The target is an ArnR1-like winged helix-turn-helix domain-containing protein from a Nitrososphaerota archaeon, possibly one domain of it: MKNRSRTDIIVAILDTAMGGSSKTKIMYDAYVSYAQLKEYLSILIAKGLLEPIEEENLYKTTKKGMKFTRLCHYAGGLIGPLQELRN

The starting design is a 63-residue minibinder: SDDKDDRLFSQMEEAAKNFIEAKKEVEEAAKKGGKKATSEDEEKLEEAAKQLEGAIENFLTAD

A model of the two together, with the target as the first chain:
Amino acid sequence: MKNRSRTDIIVAILDTAMGGSSKTKIMYDAYVSYAQLKEYLSILIAKGLLEPIEEENLYKTTKKGMKFTRLCHYAGGLIGPLQELRN
Amino acid sequence: SDDKDDRLFSQMEEAAKNFIEAKKEVEEAAKKGGKKATSEDEEKLEEAAKQLEGAIENFLTAD
């Protein structure tokens, strides 16, 4: 189960946080350690893919993060299922 | 740095569009049963996939 790429891990975090999620929920649902999560949270916030909801101690995937996740599904699957990026 | 991130994100979106179009061409060629056209279309698809993966890495790793 340790064969996930960095991009796979990022997609799992963004998927978990679509509706807003705590650090703990992200850790369990995306299968990341606390150290990994700290590193990825810093990157994802800096890139505008994830935003903190400070008053609730939650993190929520942005619209840009949702687009990024769709792009990664195309790349991760090469021949697998596709979601259209039309609009 | 915001301008760079916007450009790299736009490059990802363009690479994804090219990948989708290349995949459609593979599907159309396969329906026609042309092996020669399918092989050329599959090479384009593989290249588009590599370009999309590269664009994703560039965006994630840019300072």
């Amino acid at each position: 189960m340790k064969n996930r790429s960095r991009t796979d891990i990022i997609v799992a975090i963004l998927d978990t946080a679509m509706g807003g999620s705590s650090k703990t929920k992200i850790m369990y649902d995306a299968y990341v350690s606390y150290a990994q999560l700290k590193e990825y949270l810093s990157i994802l916030i800096a890139k505008g893919l994830l935003e903190p909801i400070e008053e609730e101690n939650l993190y929520k995937t942005t619209k840009k993060g949702m687009k990024f996740t769709r792009l990664c599904h195309y790349a991760g699957g090469l021949i697998g299922p596709l979601q259209e990026l039309r609009n | 740095s915001d301008d760079k991130d916007d450009r790299l994100f736009s490059q990802m979106e363009e690479a994804a569009k090219n990948f989708i179009e290349a995949k459609k061409e593979v599907e159309e060629a396969a329906k026609k049963g042309g092996k020669k056209a399918t092989s050329e279309d599959e090479e384009k698809l593989e290249e588009a996939a590599k370009q999309l993966e590269g664009a994703i890495e560039n965006f994630l790793t840019a300072d």

The site is largely helical. Target Phe68, Leu71, Cys72, Tyr74, Ala75, Leu78 and Leu82 form a mostly nonpolar surface, with the basic Arg6, Lys47, Lys64 and Lys67 nearby. The binder meets it with two helices, the first carrying Phe9, Met12 and Phe19 and the second Leu52, Ile56, Phe59 and Leu60. All structures and binding effects described here are computed and would need confirming by experiment. Each candidate is built on, and compared with, the best design so far, called the working design.

The predicted interface for p.Phe9Ile/p.Ile56Val/p.Leu60Met is likely far worse than that of the starting design. Binder Ile9 loses target Phe68, and the shorter Val56 loses target Cys72, while Met60 keeps the contacts of leucine. The binder also shifts position. Thinner nonpolar packing may be responsible, although the edits cannot be separated.

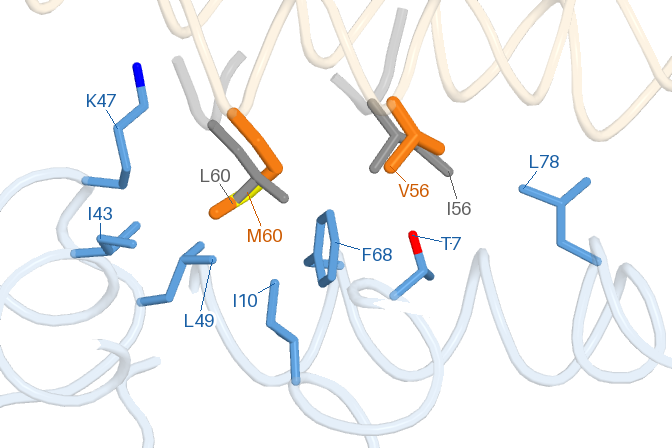
Edits p.Leu60Met and p.Ile56Val near target Ile10 and Phe68, with old side chains in gray, new ones in orange and target residues in blue. Dashes in these pictures mark polar contacts in a single prediction; only those that persist from model to model count as bonds in the text.

The call for p.Met12Tyr/p.Ile20Leu/p.Lys23Glu is that predicted binding is down. On the first helix, Tyr12 retains target Phe68 and Leu71 and adds hydrogen bonding to the target backbone, and Leu20 adds target Ala75. Glu23 gives up the packing of lysine against target Leu82. Burying a polar hydroxyl can cost as much as its hydrogen bonds return, which may be why the additions do not pay.

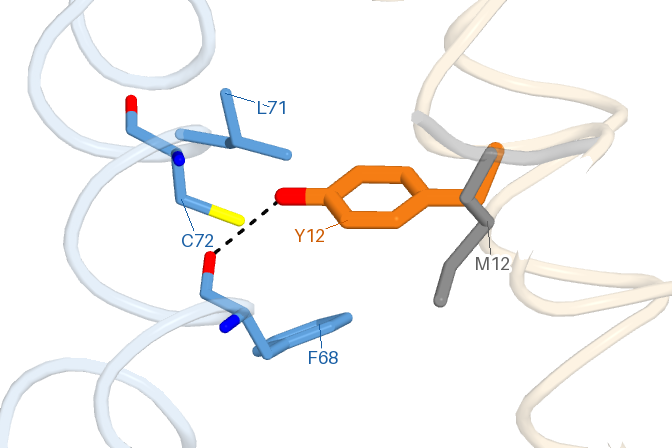
Edit p.Met12Tyr beside target Phe68, Leu71 and Cys72.

For p.Phe19Leu/p.Thr61Asp, computed affinity registers as up. Binder Leu19 keeps target Leu78 and adds Tyr74. At the end of the second helix, where threonine only grazed target Arg6, Asp61 forms a salt bridge, and binder Leu60 now rests against the same arginine. Closer fit and complementary charge may both contribute, and both edits enter the working design.

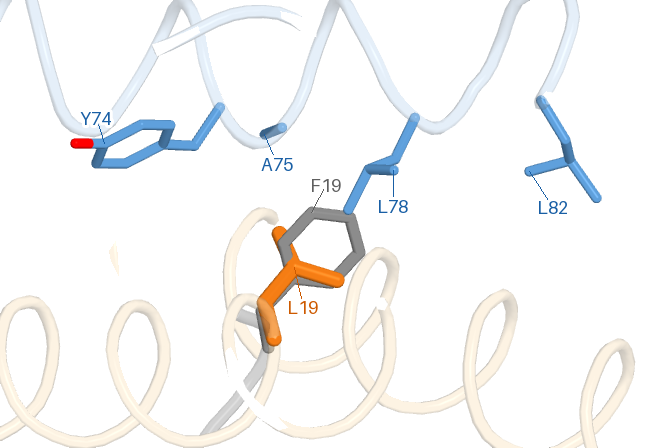
Edit p.Phe19Leu among target Tyr74, Ala75, Leu78 and Leu82.

If p.Phe9Leu/p.Leu45Phe is applied, binding is expected to go down. Binder Leu9 keeps the partners of phenylalanine, and Phe45, on the second helix, adds target Ile79 to Leu82. Elsewhere, binder Ile20 loses target Tyr74 and binder Phe59 loses target Lys64, so the gain may come at the expense of existing packing.

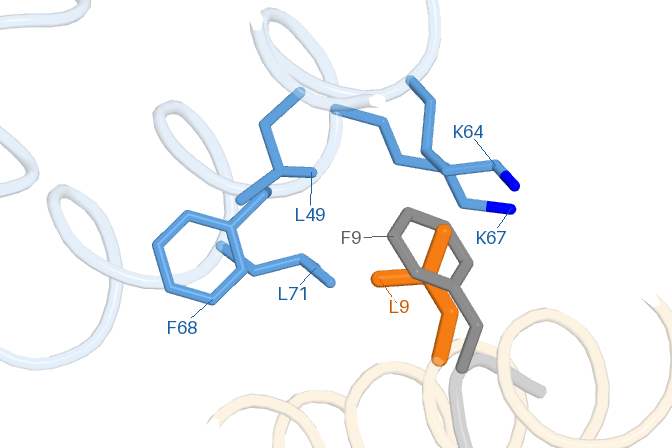
Edit p.Phe9Leu beside target Lys64, Lys67 and Phe68.

With p.Phe9Trp/p.Met12Val/p.Glu27Ser, the modelled interface is likely worse than that of the working design. Binder Trp9 preserves the old contacts, and position 27 has no lasting contact in either form. Val12, however, loses target Phe68 and only brushes Leu71. Its short, branched side chain plausibly lacks the reach of methionine and is also less suited to a helix.

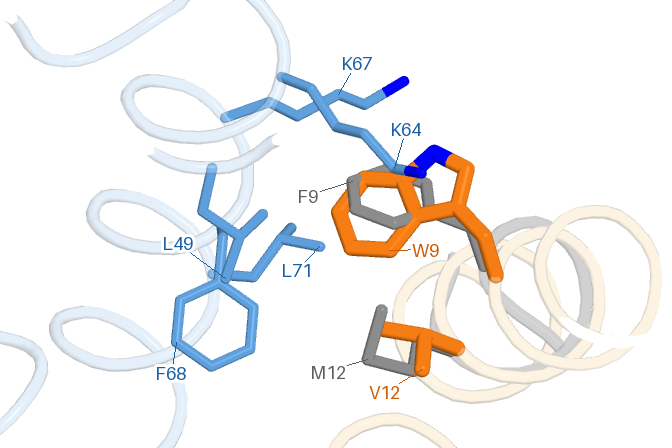
Edits p.Phe9Trp and p.Met12Val near target Lys67, Phe68 and Leu71.

The prediction for p.Phe9Tyr/p.Glu13Tyr/p.Ala62Tyr is that binding is sharply down. Binder Tyr9 hydrogen-bonds to the backbone of target Lys64 but leaves Lys67 and Phe68. Tyr13 trades a salt bridge with target Lys67 for packing on Leu71, and Tyr62, in the terminal loop, loses the backbone hydrogen bond to target Lys47. The new rings appear to be poor substitutes for polar contacts with these lysines.

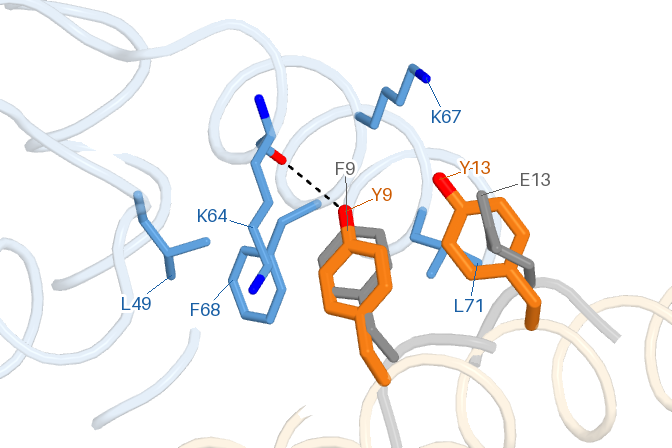
Edits p.Phe9Tyr and p.Glu13Tyr near target Lys64, Lys67, Phe68 and Leu71.

For p.Phe9Leu/p.Glu27Gln/p.Leu52Phe, predicted affinity reads as flat. Binder Leu9 now holds only target Lys64, and Gln27 scarcely reaches the target. On the second helix, Phe52 exchanges target Tyr74 for Cys72 while keeping Ala75, and binder Ile56 loses Cys72. Gains and losses may cancel, and the working design is unchanged.

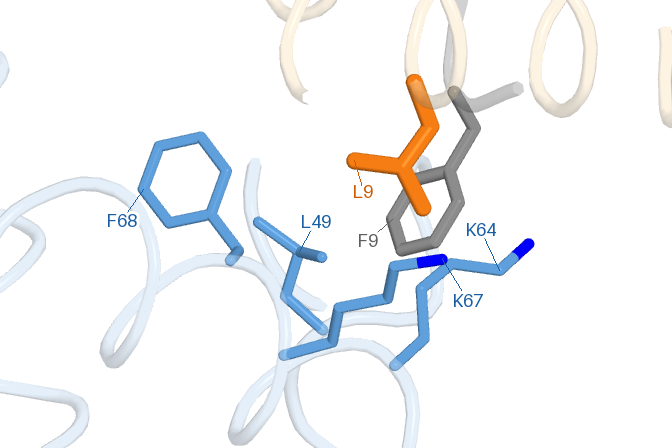
Edit p.Phe9Leu with target Leu49, Lys64, Lys67 and Phe68.

If p.Met12Pro/p.Glu53Arg/p.Phe59Ile is introduced, binding is expected to fall steeply. Binder Phe59 had packed against target Lys47, Leu49, Lys64 and Phe68, with a backbone hydrogen bond to Lys47, whereas isoleucine retains only Phe68. Binder Pro12 loses target Phe68 and, lacking a backbone amide hydrogen, may distort the first helix. Arg53 meets target Ile79 as glutamate did, so the other two edits are the likelier causes.

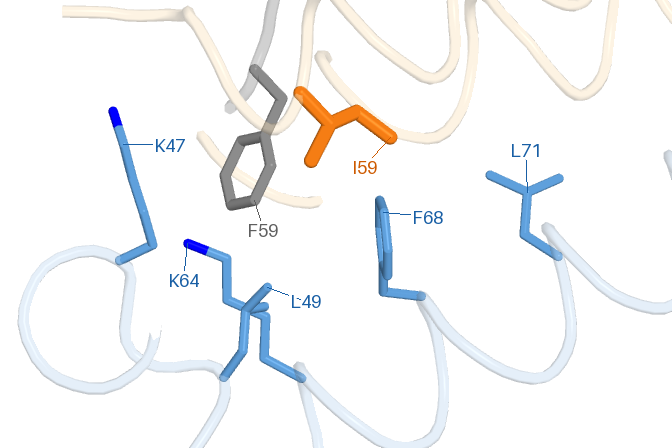
Edit p.Phe59Ile among target Lys47, Leu49, Lys64 and Phe68.

The computed interface for p.Leu52Ile/p.Phe59Met/p.Leu60Phe is likely far worse than that of the working design. The original residues, all on the second helix, cover the site from target Ala75 to Ile10. The edited binder cannot be placed reliably, so there are no new contacts to explain the result.

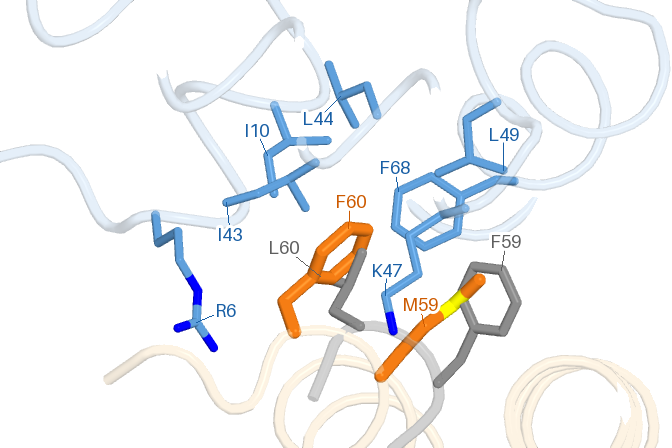
Edits p.Leu60Phe and p.Phe59Met near target Ile10, Lys47, Leu49 and Phe68.

For p.Leu52Asn/p.Glu53Asp/p.Ile56Met, the call is that modelled binding is down. Binder Asn52 loses target Tyr74 and hardly meets Ala75, the shorter Asp53 no longer reaches target Ile79, and Met56 keeps target Cys72 but not Phe68. A small polar amide is probably a poor match for this nonpolar stretch, though all three positions lose packing.

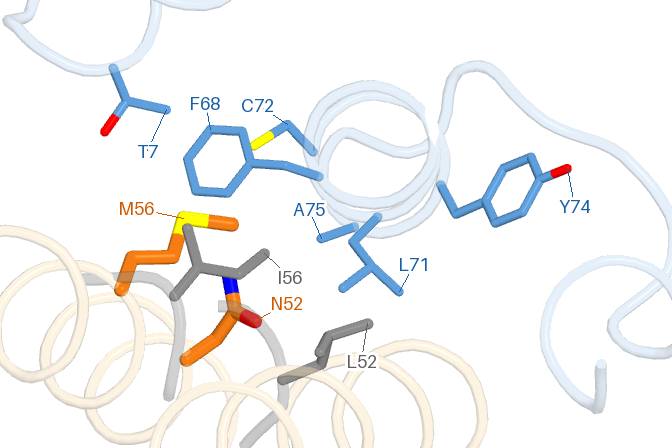
Edits p.Ile56Met and p.Leu52Asn near target Phe68, Cys72, Tyr74 and Ala75.

With p.Lys23Ala/p.Ala49Leu/p.Ile56Val, predicted affinity moves up. Binder position 49, on the second helix, previously had no stable contact, and leucine there reaches target Ala75 and Leu82. Ala23 gives up target Leu78 and Val56 gives up target Cys72, while binder Glu46 gains a salt bridge to target Arg86. The added nonpolar surface may outweigh these losses, and Val56, present in the first candidate too, is evidently tolerable here. All three edits are carried forward.

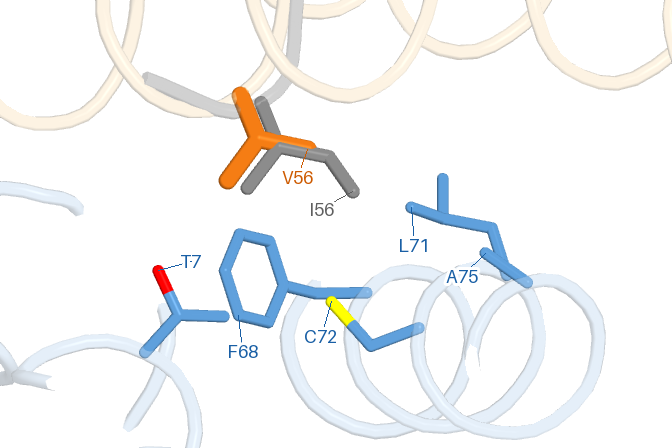
Edit p.Ile56Val near target Phe68, Leu71 and Cys72.

If the binder receives p.Asp5Glu/p.Ala16Lys/p.Asp61Pro, binding is expected to drop sharply. No dependable arrangement of the complex emerges, so the cause is uncertain. Binder Asp5 and Asp61 had paired with target Lys47 and Arg6, and proline cannot supply that charge. Lysine also brings a long, charged side chain to where binder Ala16 lay just beside target Leu71.

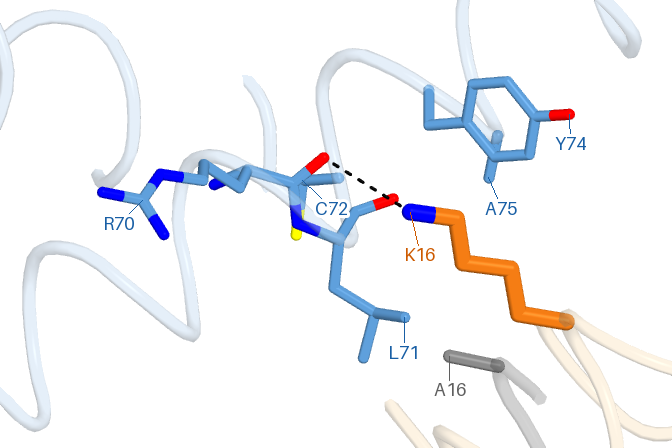
Edit p.Ala16Lys near target Arg70, Leu71 and Tyr74.

The predicted interface for p.Leu45Tyr/p.Glu46Ala/p.Phe59Met is likely far worse than that of the working design. Binder Leu45 had packed on target Leu82, and binder Glu46 had paired with target Arg86. The placement is again too uncertain to yield contacts, but the repeated loss of the ring at binder position 59 is suggestive.

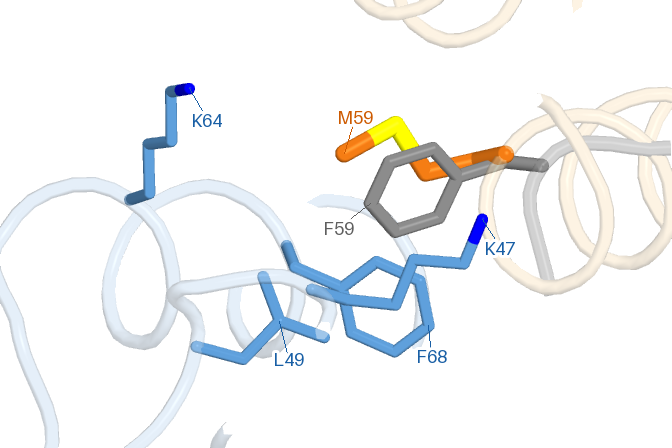
Edit p.Phe59Met among target Lys47, Leu49, Lys64 and Phe68.

The call for p.Glu42Thr/p.Glu46Gly/p.Leu52Phe is that computed binding is up. Binder Leu52 had by now packed only on target Leu71, and phenylalanine spans Leu71, Cys72 and Ala75. Thr42 and Gly46 make only glancing contacts, so the salt bridge to target Arg86 appears dispensable. Binder Phe9 regains target Phe68, and binder Lys35 hydrogen-bonds to the backbone of target Asn87. The ring at 52 may fill room left by Val56, although its earlier, neutral candidate differed in other ways too. The three edits join the working design.

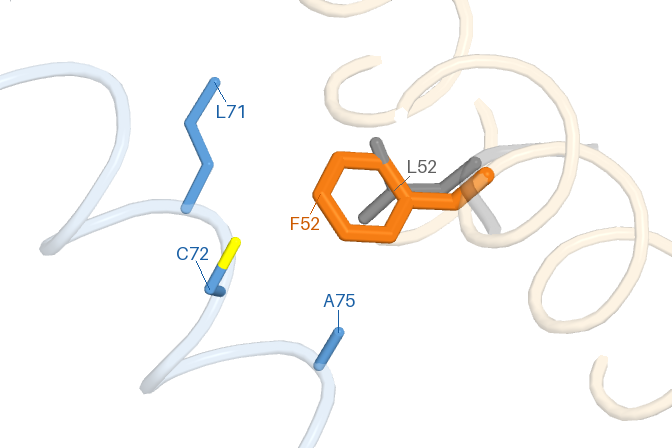
Edit p.Leu52Phe against target Leu71, Cys72 and Ala75.

For p.Leu19Gln/p.Phe59Met/p.Ala62Asn, modelled affinity is strongly down. Binder Gln19 hydrogen-bonds to the backbone of target Ala75 but leaves Tyr74 and Leu78. Met59 retains only target Phe68, as isoleucine did, suggesting that neither replaces the broad face of the ring. Although binder Asn62 hydrogen-bonds to target Lys47, the binder shifts and loses its salt bridges to target Lys47 and Lys67.

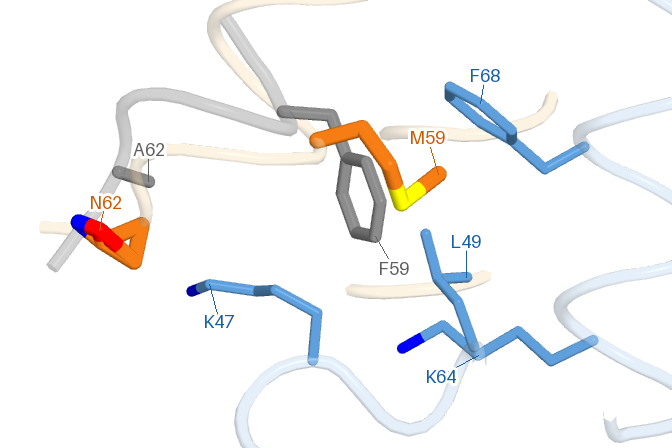
Edits p.Phe59Met and p.Ala62Asn near target Lys47, Leu49, Lys64 and Phe68.

If p.Glu14Lys/p.Lys17Asp/p.Glu53Phe is applied, binding is expected to stay about level. Binder positions 14 and 17, on the first helix, make no sustained target contact with either charge. Phe53 gains packing on target Ala75, but binder Leu19, Leu49 and Phe52 already cover that residue, which may explain why it adds little. These edits are not retained.

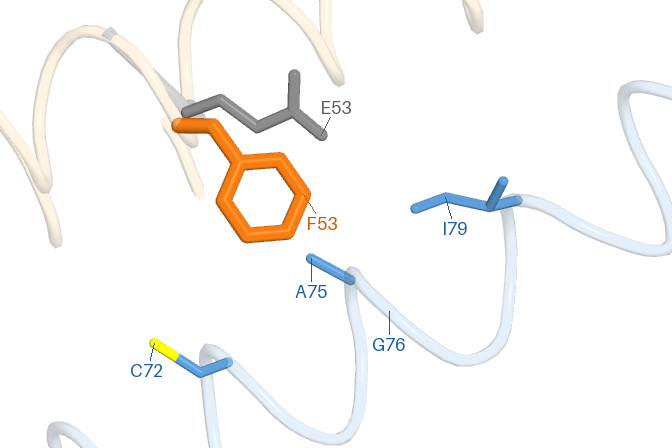
Edit p.Glu53Phe near target Cys72, Ala75, Gly76 and Ile79.

The best design overall combines p.Phe19Leu/p.Lys23Ala/p.Glu42Thr/p.Glu46Gly/p.Ala49Leu/p.Leu52Phe/p.Ile56Val/p.Thr61Asp. It is predicted to bind far better than the starting design, through a confidently modelled interface.

Its sequence is: SDDKDDRLFSQMEEAAKNLIEAAKEVEEAAKKGGKKATSEDTEKLGEALKQFEGAVENFLDAD

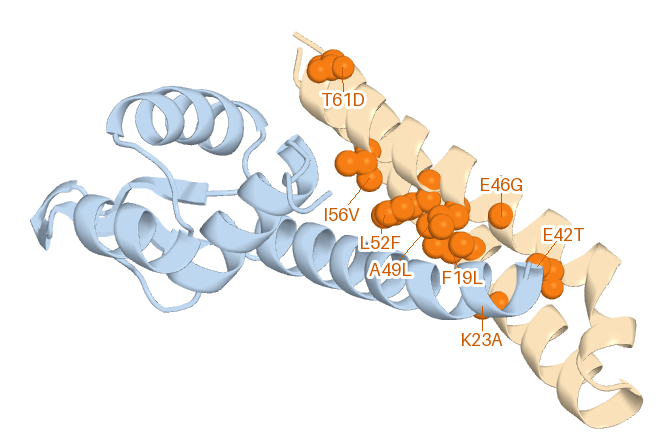
The whole final complex, with the target in pale blue, the binder in pale orange and side chains that differ from the start as orange spheres.

The predictions favor continuous nonpolar packing along this target, although every edit was tested alongside others and individual contributions remain inferred. Around target Phe68, they favor binder Phe9, Met12, Val56, Leu60 and especially Phe59, whose every replacement accompanies a large predicted loss. From target Leu71 to Leu82, they favor a small Ala16, a ring at binder position 52, and aliphatic side chains at 19, 20, 45 and 49. At the basic rim, they favor binder Asp5 and Glu13 opposite target Lys47 and Lys67, and binder Glu57 and Asp61 opposite target Arg6, with the backbone hydrogen bonds from binder positions 59 and 62 to target Lys47 preserved. They argue against helical prolines, polar side chains at binder positions 19 and 52, and any added contact that costs established packing or these salt bridges.